User: How does an antibody grip a surface where acidic side chains lie among small hydrophobic patches and exposed backbone? That is the problem on this cupin type-2 domain-containing protein.

The target sequence is: MSLIDFKSVAAAQAVAWKSTIVGEVGPARIKVLRMDAQAYEAEVHDYNEGLLVLDGRMMLEVGGETIVVEAGQMYLALAGTLHAVLPGSHGTLAIIDV

The starting antibody Fv is: VH: QVQLLESGAELARPGASVKLSCKASGYTFTLYSIQWVRQRPGQGLEWIGAIDIGDGNTRYSQKFKGKATLTADTSSSTASMQLSSLASEDSAVYYCARFFHGIDYWGQGTSVTVSS VL: DIQMTQSPSSLSASLGGKVTITCKANQDIFGLVAWYQHKPGKGPRLLIYYAGRLQSGISSRFSGSGSGRDYSFSISNLEPEDAATYYCLQMLGSIKTFGGGTKLEIK

Structure prediction before any mutation:
């Protein structure tokens, strides 16, 4: 499938914040999930992770700052960056990682 | 256990500078920011600024731009604040603290007294 | 910088009672508010974060709520140890702002 409908794939998922791989470009994977208002524990990875909001908003804590990632924006979580999802998110999130 | 140990009390003259230090232990220093807060006698808490230890990025309350300078040394797990051009209104207790979901762990406070 | 208006500036209450303190931001802060207890000679203590989440190790007698610009903090079943000054903190973005504080006396 060459045409990918992120919102349709996300909407079909029974569980929020559970990603589905929808494609690959070289070593990178493209994933999508639907967001809900729940908070999640902080994560840190040894790889870069692109967190692209397609609609809605993502509430994010990074270091000592809170960030509202709006539709059309990406937060690029660099390797070694502690980040957490805060309450109040909604919409569709695309993830680009390895 | 998360601990933030602040440097000892400072006595300074008007116009001088002081450097306060804050040594962190019990957590991965580079993953979090250090916040700085003061309380003048009989006044409330004032947020001064913060430094992200991982990339060195700083930000300051508008009131403290030009007054405070925040730095960190990852090799010693120490954050520092330099206060410049001291005046009597800078006499206060200064706290360093960690941020995770809020300013969650605080140092014991460092008293700075500015007297002529 | 976002402004936080905290009220009242002081209050007095009886043991076993309940008090409520409010903070109003000058813009929407999306529930990004924390509440602190501060006693003389000690560092402040985080009680509530993200408007209503109880910090680990803190009594459930403390609670918080609110949305948009308007936030409140309550202490139920007041104990003598609750005599302190309480502060809200807005945490939206990179700049943080404390409210003016509320001094609580227990009669």
């Amino acid at each position: 499938m060459s045409l990918i409908d992120f919102k349709s794939v996300a909407a079909a998922q029974a569980v929020a914040w559970k990603s589905t791989i929808v494609g690959e470009v070289g070593p990178a994977r493209i994933k999508v999930l639907r967001m809900d208002a729940q908070a999640y524990e902080a994560e840190v990875h040894d790889y870069n992770e692109g967190l692209l909001v397609l609609d809605g908003r993502m509430m994010l804590e990074v270091g000592g700052e809170t960030i509202v990632v709006e539709a059309g924006q990406m937060y690029l979580a660099l390797a070694g960056t502690l980040h957490a999802v805060l309450p109040g998110s909604h919409g569709t999130l695309a993830i680009i990682d390895v | 256990q998360v601990q933030l140990l602040e440097s000892g009390a400072e006595l300074a003259r008007p116009g001088a500078s002081v450097k306060l230090s804050c040594k962190a232990s019990g957590y991965t220093f580079t993953l979090y920011s250090i916040q700085w807060v003061r309380q003048r006698p009989g006044q409330g808490l004032e947020w001064i600024g913060a430094i992200d230890i991982g990339d060195g990025n700083t930000r300051y309350s508008q009131k403290f731009k030009g007054k405070a300078t925040l730095t960190a040394d990852t090799s010693s797990s120490t954050a520092s604040m330099q206060l410049s051009s001291l005046a009597s209104e800078d006499s206060a207790v200064y706290y360093c603290a960690r941020f995770f979901h809020g300013i969650d762990y605080w140092g014991q406070g460092t008293s700075v007294t500015v007297s002529s | 910088d976002i402004q936080m208006t905290q009220s009242p500036s002081s209050l007095s209450a009886s043991l076993g009672g309940k008090v409520t303190i409010t903070c109003k931001a000058n813009q929407d802060i999306f529930g990004l508010v924390a509440w602190y207890q501060h006693k003389p000679g000690k560092g402040p203590r985080l009680l509530i974060y993200y408007a209503g989440r109880l910090q680990s190790g803190i009594s459930s007698r403390f609670s918080g709520s609110g949305s948009g610009r308007d936030y409140s903090f309550s202490i139920s079943n007041l104990e003598p140890e609750d005599a302190a000054t309480y502060y809200c903190l807005q945490m939206l973005g990179s700049i943080k702002t404390f409210g003016g504080g509320t001094k609580l006396e227990i009669k």

Advisor: It has to cover the nonpolar patches without leaving buried polar groups short of partners. Every structure and binding effect here comes from computation, not from experiment. Residues are numbered sequentially along each chain, not by an antibody scheme. Each design is compared with the reference, the best so far, initially the starting Fv.

User: Light F30, in CDR-L1, lies against target R57 and M59. What does F30A do?

Advisor: It is predicted to weaken binding. Alanine keeps no steady contact, probably because a methyl group cannot reach the long side chains that the ring covered. The reference stays.

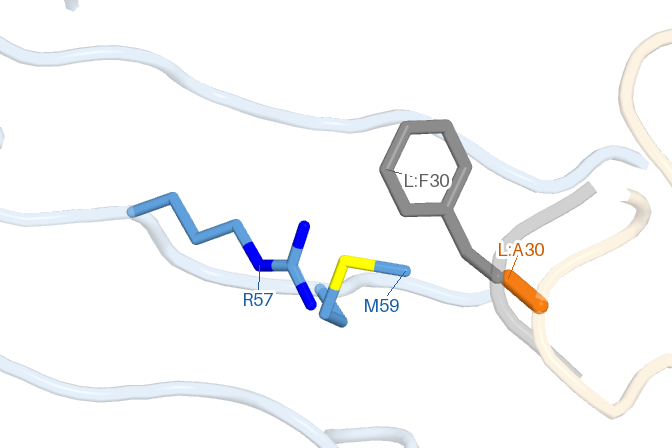
Light F30A near target R57 and M59, with the old side chain gray, the new one orange and target residues blue. These views use one predicted model apiece and draw its polar contacts as dashes; the description keeps to bonds found in a majority of the models.

User: Heavy L31 in CDR-H1 touches target L82, while heavy H101 in CDR-H3 packs and hydrogen-bonds with target E61. What about L31F with H101S?

Advisor: The pair is predicted to weaken binding greatly, and no reliable bound structure emerges. Phenylalanine may crowd the patch, or serine may leave the glutamate poorly covered, but their effects cannot be separated. Neither is kept.

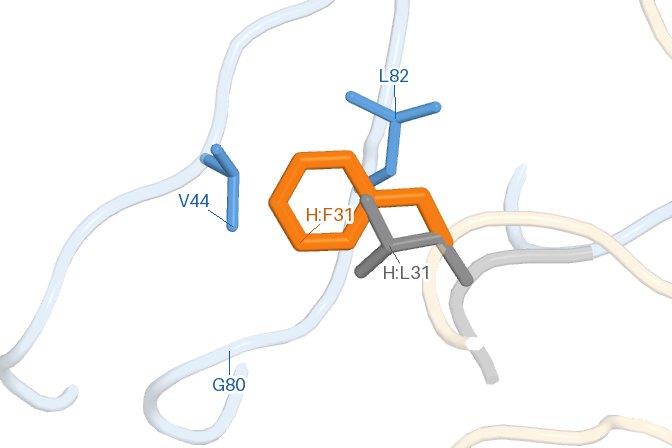
Heavy L31F with target V44, G80 and L82.

User: Heavy S33 in CDR-H1 only grazes target G63 and G64. How does S33N fare?

Advisor: This edit alone is predicted to weaken binding sharply, leaving the placement of the Fv uncertain. Glycines let a partner approach closely, so there may be no room for the larger amide. Serine stays.

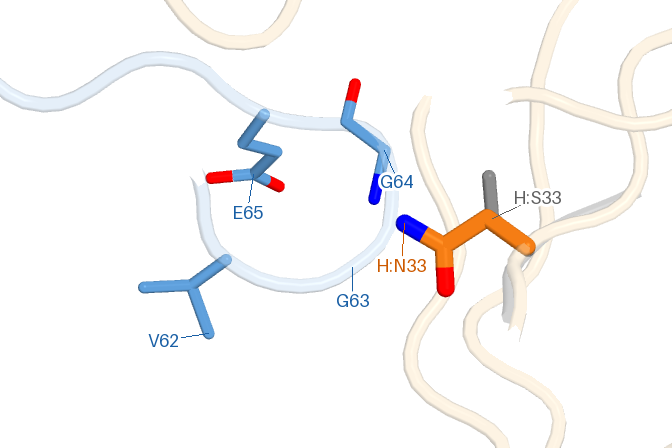
Heavy S33N overlaid on the reference pose, beside target V62 through E65.

User: In CDR-H3, heavy F99 rests on target E61 and G64, and heavy F100 on target A42 and L82. In CDR-L3, the backbone of light M91 hydrogen-bonds to target T66. What follows from heavy F99W and F100S with light M91L?

Advisor: Together they are predicted to weaken binding severely, with no dependable pose. Enlarging one ring while removing its neighbour could spoil the loop's fit, though the light edit may also contribute. All are dropped.

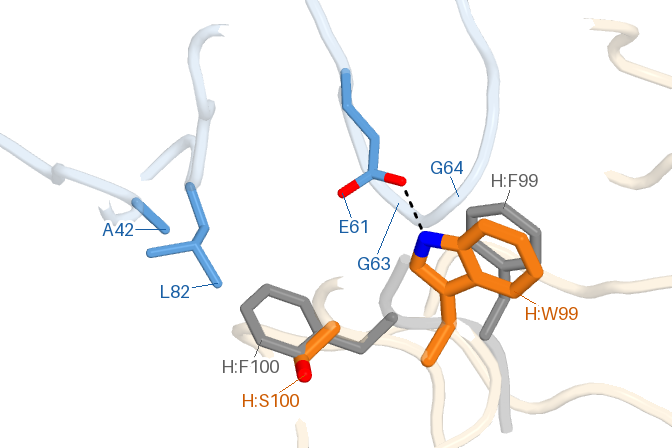
Heavy F99W and F100S among target A42, E61, G64 and L82.

User: Heavy Y32 in CDR-H1 contacts target L82, and light G93 in CDR-L3 makes backbone hydrogen bonds with target T66. Suppose they become Y32R and G93S?

Advisor: That is predicted to weaken binding by a wide margin, and the complex cannot be modelled with confidence. A charge beside leucine may be costly, as may a side chain where backbones meet. The reference is unchanged.

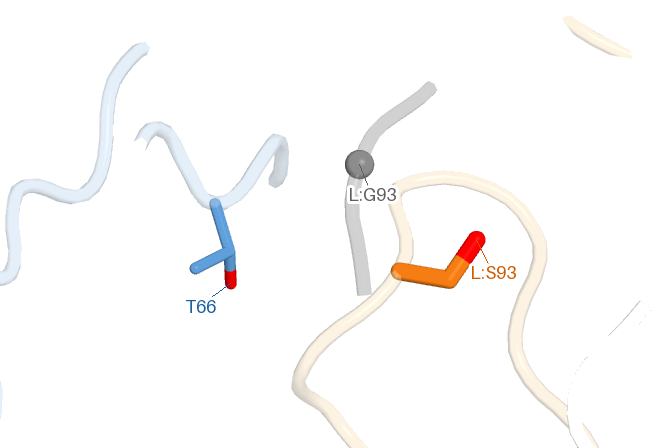
Light G93S beside target T66.

User: Heavy G54 in CDR-H2 has no steady contact. Light Y50 in CDR-L2 hydrogen-bonds to target E61 and packs against target L86 and P87. What of G54K with Y50F?

Advisor: This design is predicted to strengthen binding and becomes the reference. Heavy K54 reaches target G80. Light F50 gives up the hydrogen bond but covers target A39 as well as L86 and P87. The added packing plausibly outweighs the lost bond, although neither edit can take the credit alone.

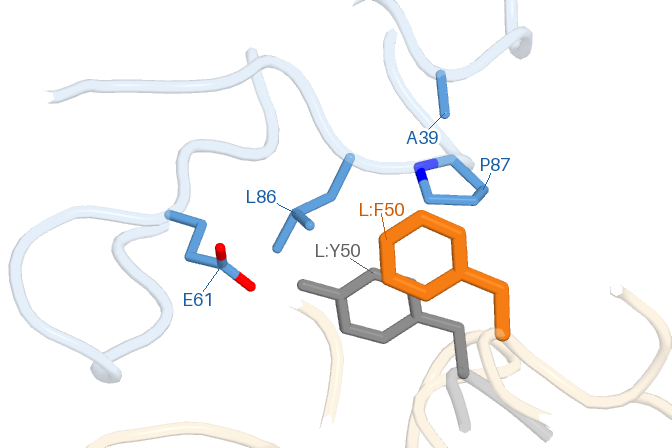
Light Y50F with target A39, E61, L86 and P87.

User: Heavy F99 still sits on target E61 and G64. What happens with F99S alone?

Advisor: Shrinking it is predicted to weaken binding. Serine just brushes target G63 and G64. Heavy F100 picks up target E61, H83 and A84, while heavy R59 loses its packing on target E65. The rearrangement apparently cannot replace a flat ring against the glycine turn, so F99 remains.

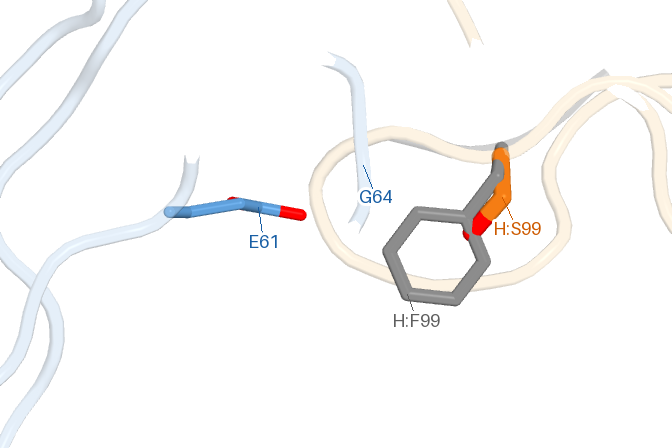
Heavy F99S near target E61 and G64.

User: Heavy L31 and F100 share target L82, and F100 also meets target A42. How about L31V with F100W?

Advisor: The combination is predicted to weaken binding substantially and is discarded. Yet valine still touches target L82, and tryptophan keeps the old contacts while adding target E61 and A84. These contacts don't explain the loss; touching more residues need not mean fitting better.

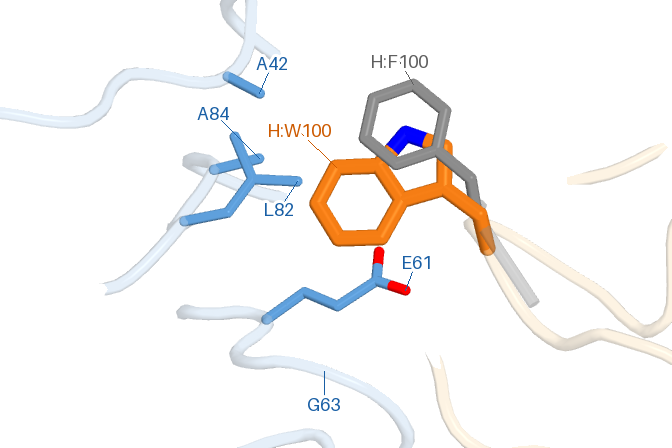
Heavy F100W with target A42, E61, L82 and A84.

User: Heavy H101 hydrogen-bonds to target E61 through both backbone and side chain, and light F30 covers target R57 and M59. What do H101L and F30Y do?

Advisor: They are predicted to leave binding about the same, so the reference holds. Light Y30 covers the same residues, and heavy L101 retains only the backbone bond. The histidine's side-chain bond may be dispensable, unless tyrosine offsets its loss.

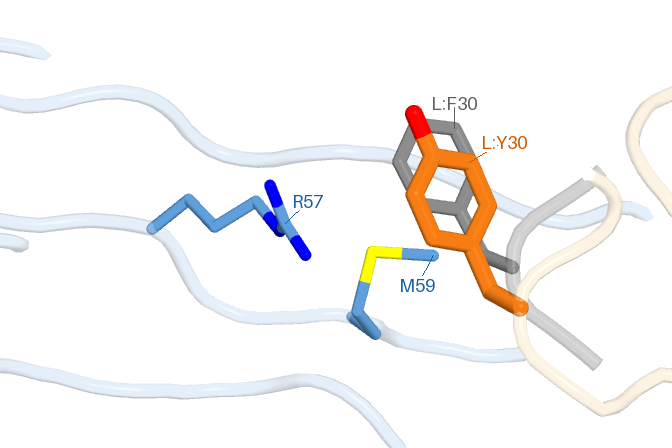
Light F30Y beside target R57 and M59.

User: In the present reference, heavy S33 and heavy R59, in CDR-H2, both hydrogen-bond to the backbone of target G63. R59 also packs and forms a salt bridge with target E65, and heavy F100 contacts target A42 and L82. What about S33L, R59T and F100N?

Advisor: This set is predicted to weaken binding drastically and yields no trustworthy pose. It adds bulk by the turn, removes a positive charge and makes a hydrophobic contact polar. Any of these could be responsible, and none is carried forward.

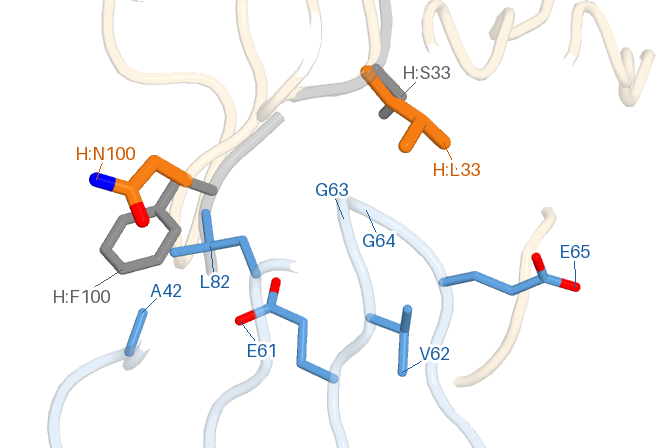
Heavy S33L and F100N near target A42, E61 through E65, and L82.

User: Heavy I103 in CDR-H3 has no lasting contact with the target. How does I103M compare?

Advisor: Binding is predicted to be essentially unchanged. Methionine makes no steady contact either, so this hydrophobic swap probably falls outside the interface. Isoleucine is retained.

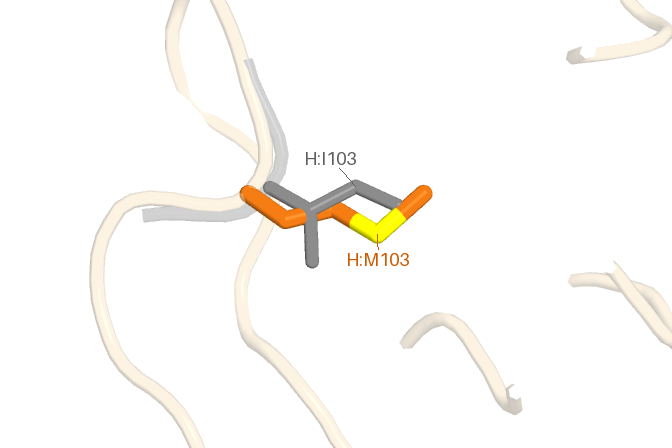
Heavy I103M, with no target residue close enough to draw.

User: Back at heavy S33, with its hydrogen bond to the target G63 backbone, what does S33R do?

Advisor: Arginine is predicted to weaken binding greatly, with no convincing docked structure, and is set aside. Despite the nearby target glutamates, size seems to govern here: asparagine, leucine and arginine all exceed serine, though leucine came with other edits.

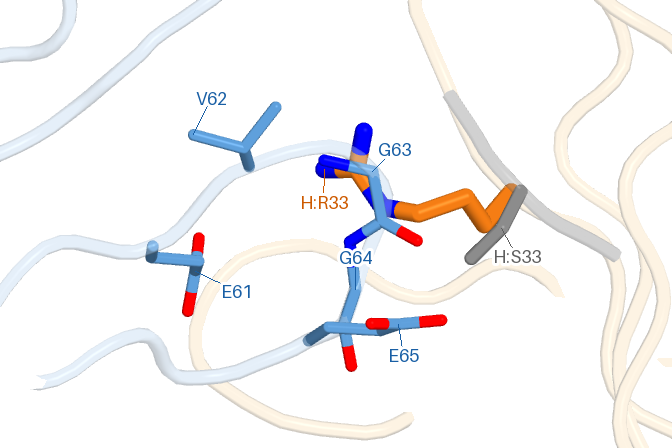
Heavy S33R overlaid on the reference pose, beside target E61 through E65.

User: Heavy D52 in CDR-H2 makes only glancing contact with target G63, and in the starting design it lay near target E65. What about D52Y?

Advisor: The edit is predicted to strengthen binding, giving a new reference. Tyrosine packs against target V62 and G63. Heavy K54 gains target T81, while light F30 loses target R57. The likely benefit is a ring that covers the turn, along with removal of a negative charge from an acidic neighbourhood.

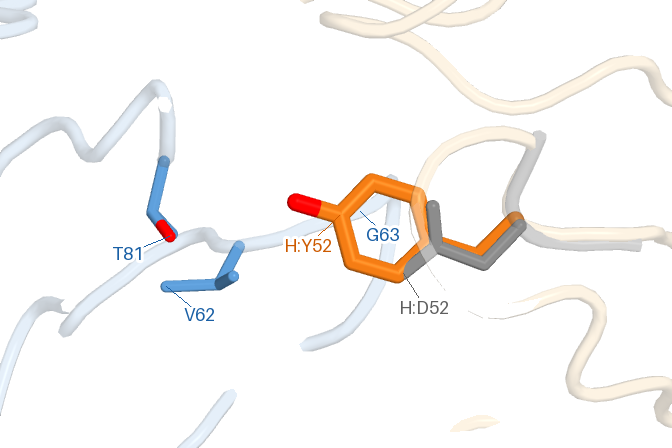
Heavy D52Y with target V62, G63 and T81.

User: Light F30 now rests on target M59. In CDR-L3, light M91 bonds to target T66 through its backbone, and light L92 packs on that threonine. What follows from F30A, M91S and L92F?

Advisor: Jointly they are predicted to strengthen binding, and all enter the reference. Light A30 hardly reaches target M59, S91 preserves the backbone bond, and F92 packs on target T66. F30A was unfavorable alone, but the ring had since lost target R57, so removing it may cost less, or the other edits may compensate. The contacts don't reveal the source of the gain.

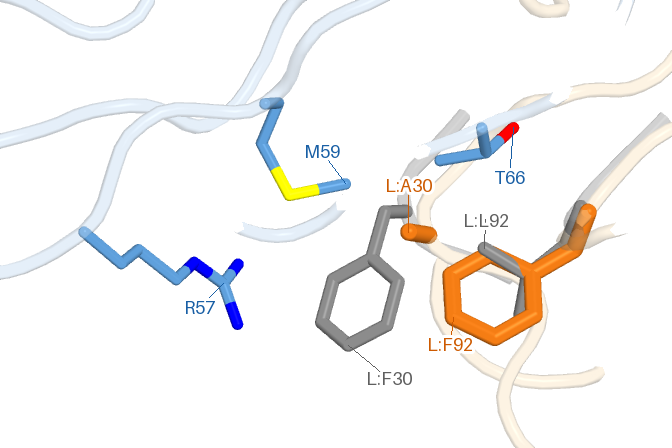
Light L92F and F30A with target R57, M59 and T66.

User: Heavy R59 packs against target E65 and forms a salt bridge with it. What does R59I do?

Advisor: Isoleucine is predicted to weaken binding. It scarcely touches the glutamate and cannot pair with its charge, which probably accounts for the loss. Light F92 also shifts from target T66 to M59 and V68, and light G93 loses a hydrogen bond to target T66. Arginine stays.

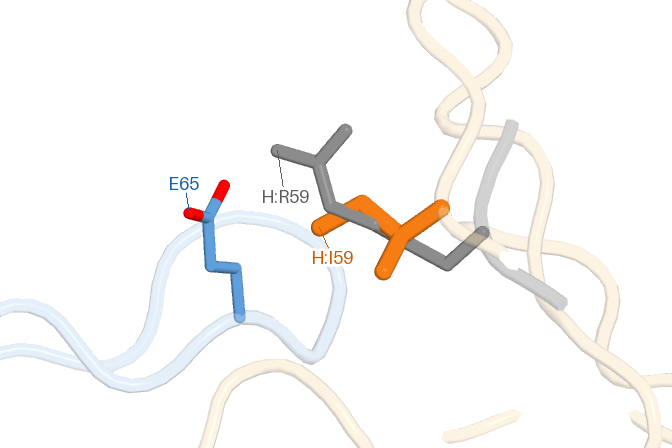
Heavy R59I beside target E65.

User: With heavy L31 on target L82 and heavy R59 paired with target E65, what about L31T and R59K?

Advisor: These edits are predicted to weaken binding markedly, so the reference stands. Threonine still meets target L82, but lysine holds no steady contact. Heavy Y52 moves from target V62 to E65, and heavy K54 trades its packing on target G80 and T81 for a bond to the G80 backbone. Heavy S33 gains a backbone bond with target G63. Positive charge alone may not replace arginine's reach and flat guanidinium group, though L31T could share the blame.

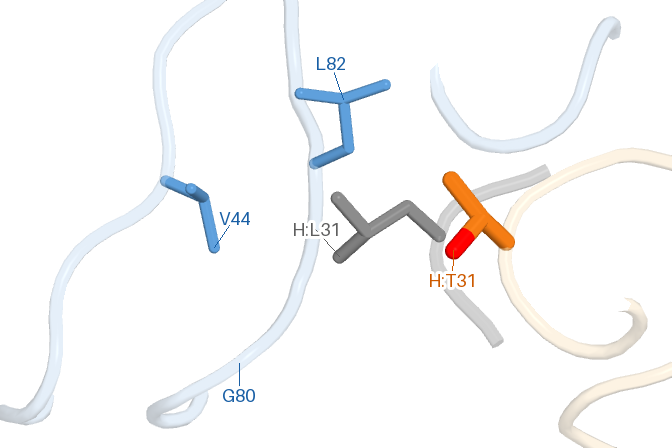
Heavy L31T with target V44, G80 and L82.

User: Which design is best overall?

Advisor: The one carrying heavy D52Y and G54K with light F30A, Y50F, M91S and L92F. It is predicted to bind far more strongly than the start, with a confidently modelled interface.

Its sequence is: VH: QVQLLESGAELARPGASVKLSCKASGYTFTLYSIQWVRQRPGQGLEWIGAIYIKDGNTRYSQKFKGKATLTADTSSSTASMQLSSLASEDSAVYYCARFFHGIDYWGQGTSVTVSS VL: DIQMTQSPSSLSASLGGKVTITCKANQDIAGLVAWYQHKPGKGPRLLIYFAGRLQSGISSRFSGSGSGRDYSFSISNLEPEDAATYYCLQSFGSIKTFGGGTKLEIK

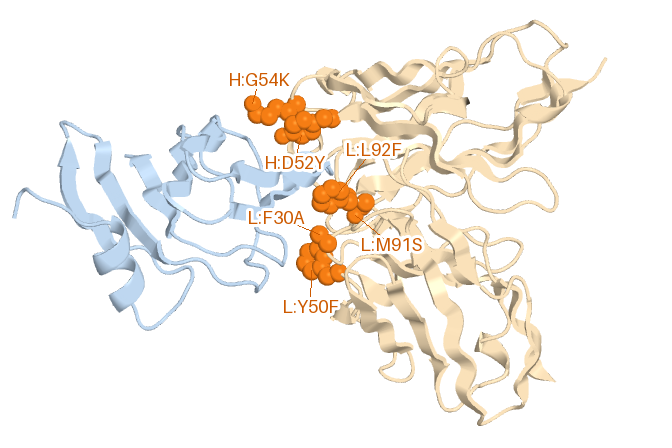
The final complex, with the target pale blue, the binder pale orange and side chains that differ from the start as orange spheres.

User: What does this target want from a binder?

Advisor: The predictions favor close coverage of target E61 through T66. That means aromatic rings at heavy 52 and 99, a small serine at heavy 33, and arginine at heavy 59 for target E65. Backbone hydrogen bonds run from heavy 101 to target E61 and from light 91 and 93 to target T66, and light K96 bonds to the target G64 backbone.

On the flanks, heavy L31, Y32 and F100 gather around target L82, heavy K54 reaches target A79 through T81, light F50 covers target A39, L86 and P87, and light F92 rests on target T66. Support for these choices is less direct, since they were edited only in combinations.

The predictions argue against enlarging heavy S33, shrinking heavy F99, replacing heavy R59 or keeping an acid at heavy 52. Disturbing the cluster around target L82 also looks risky, as every design that did so is predicted to bind much more weakly.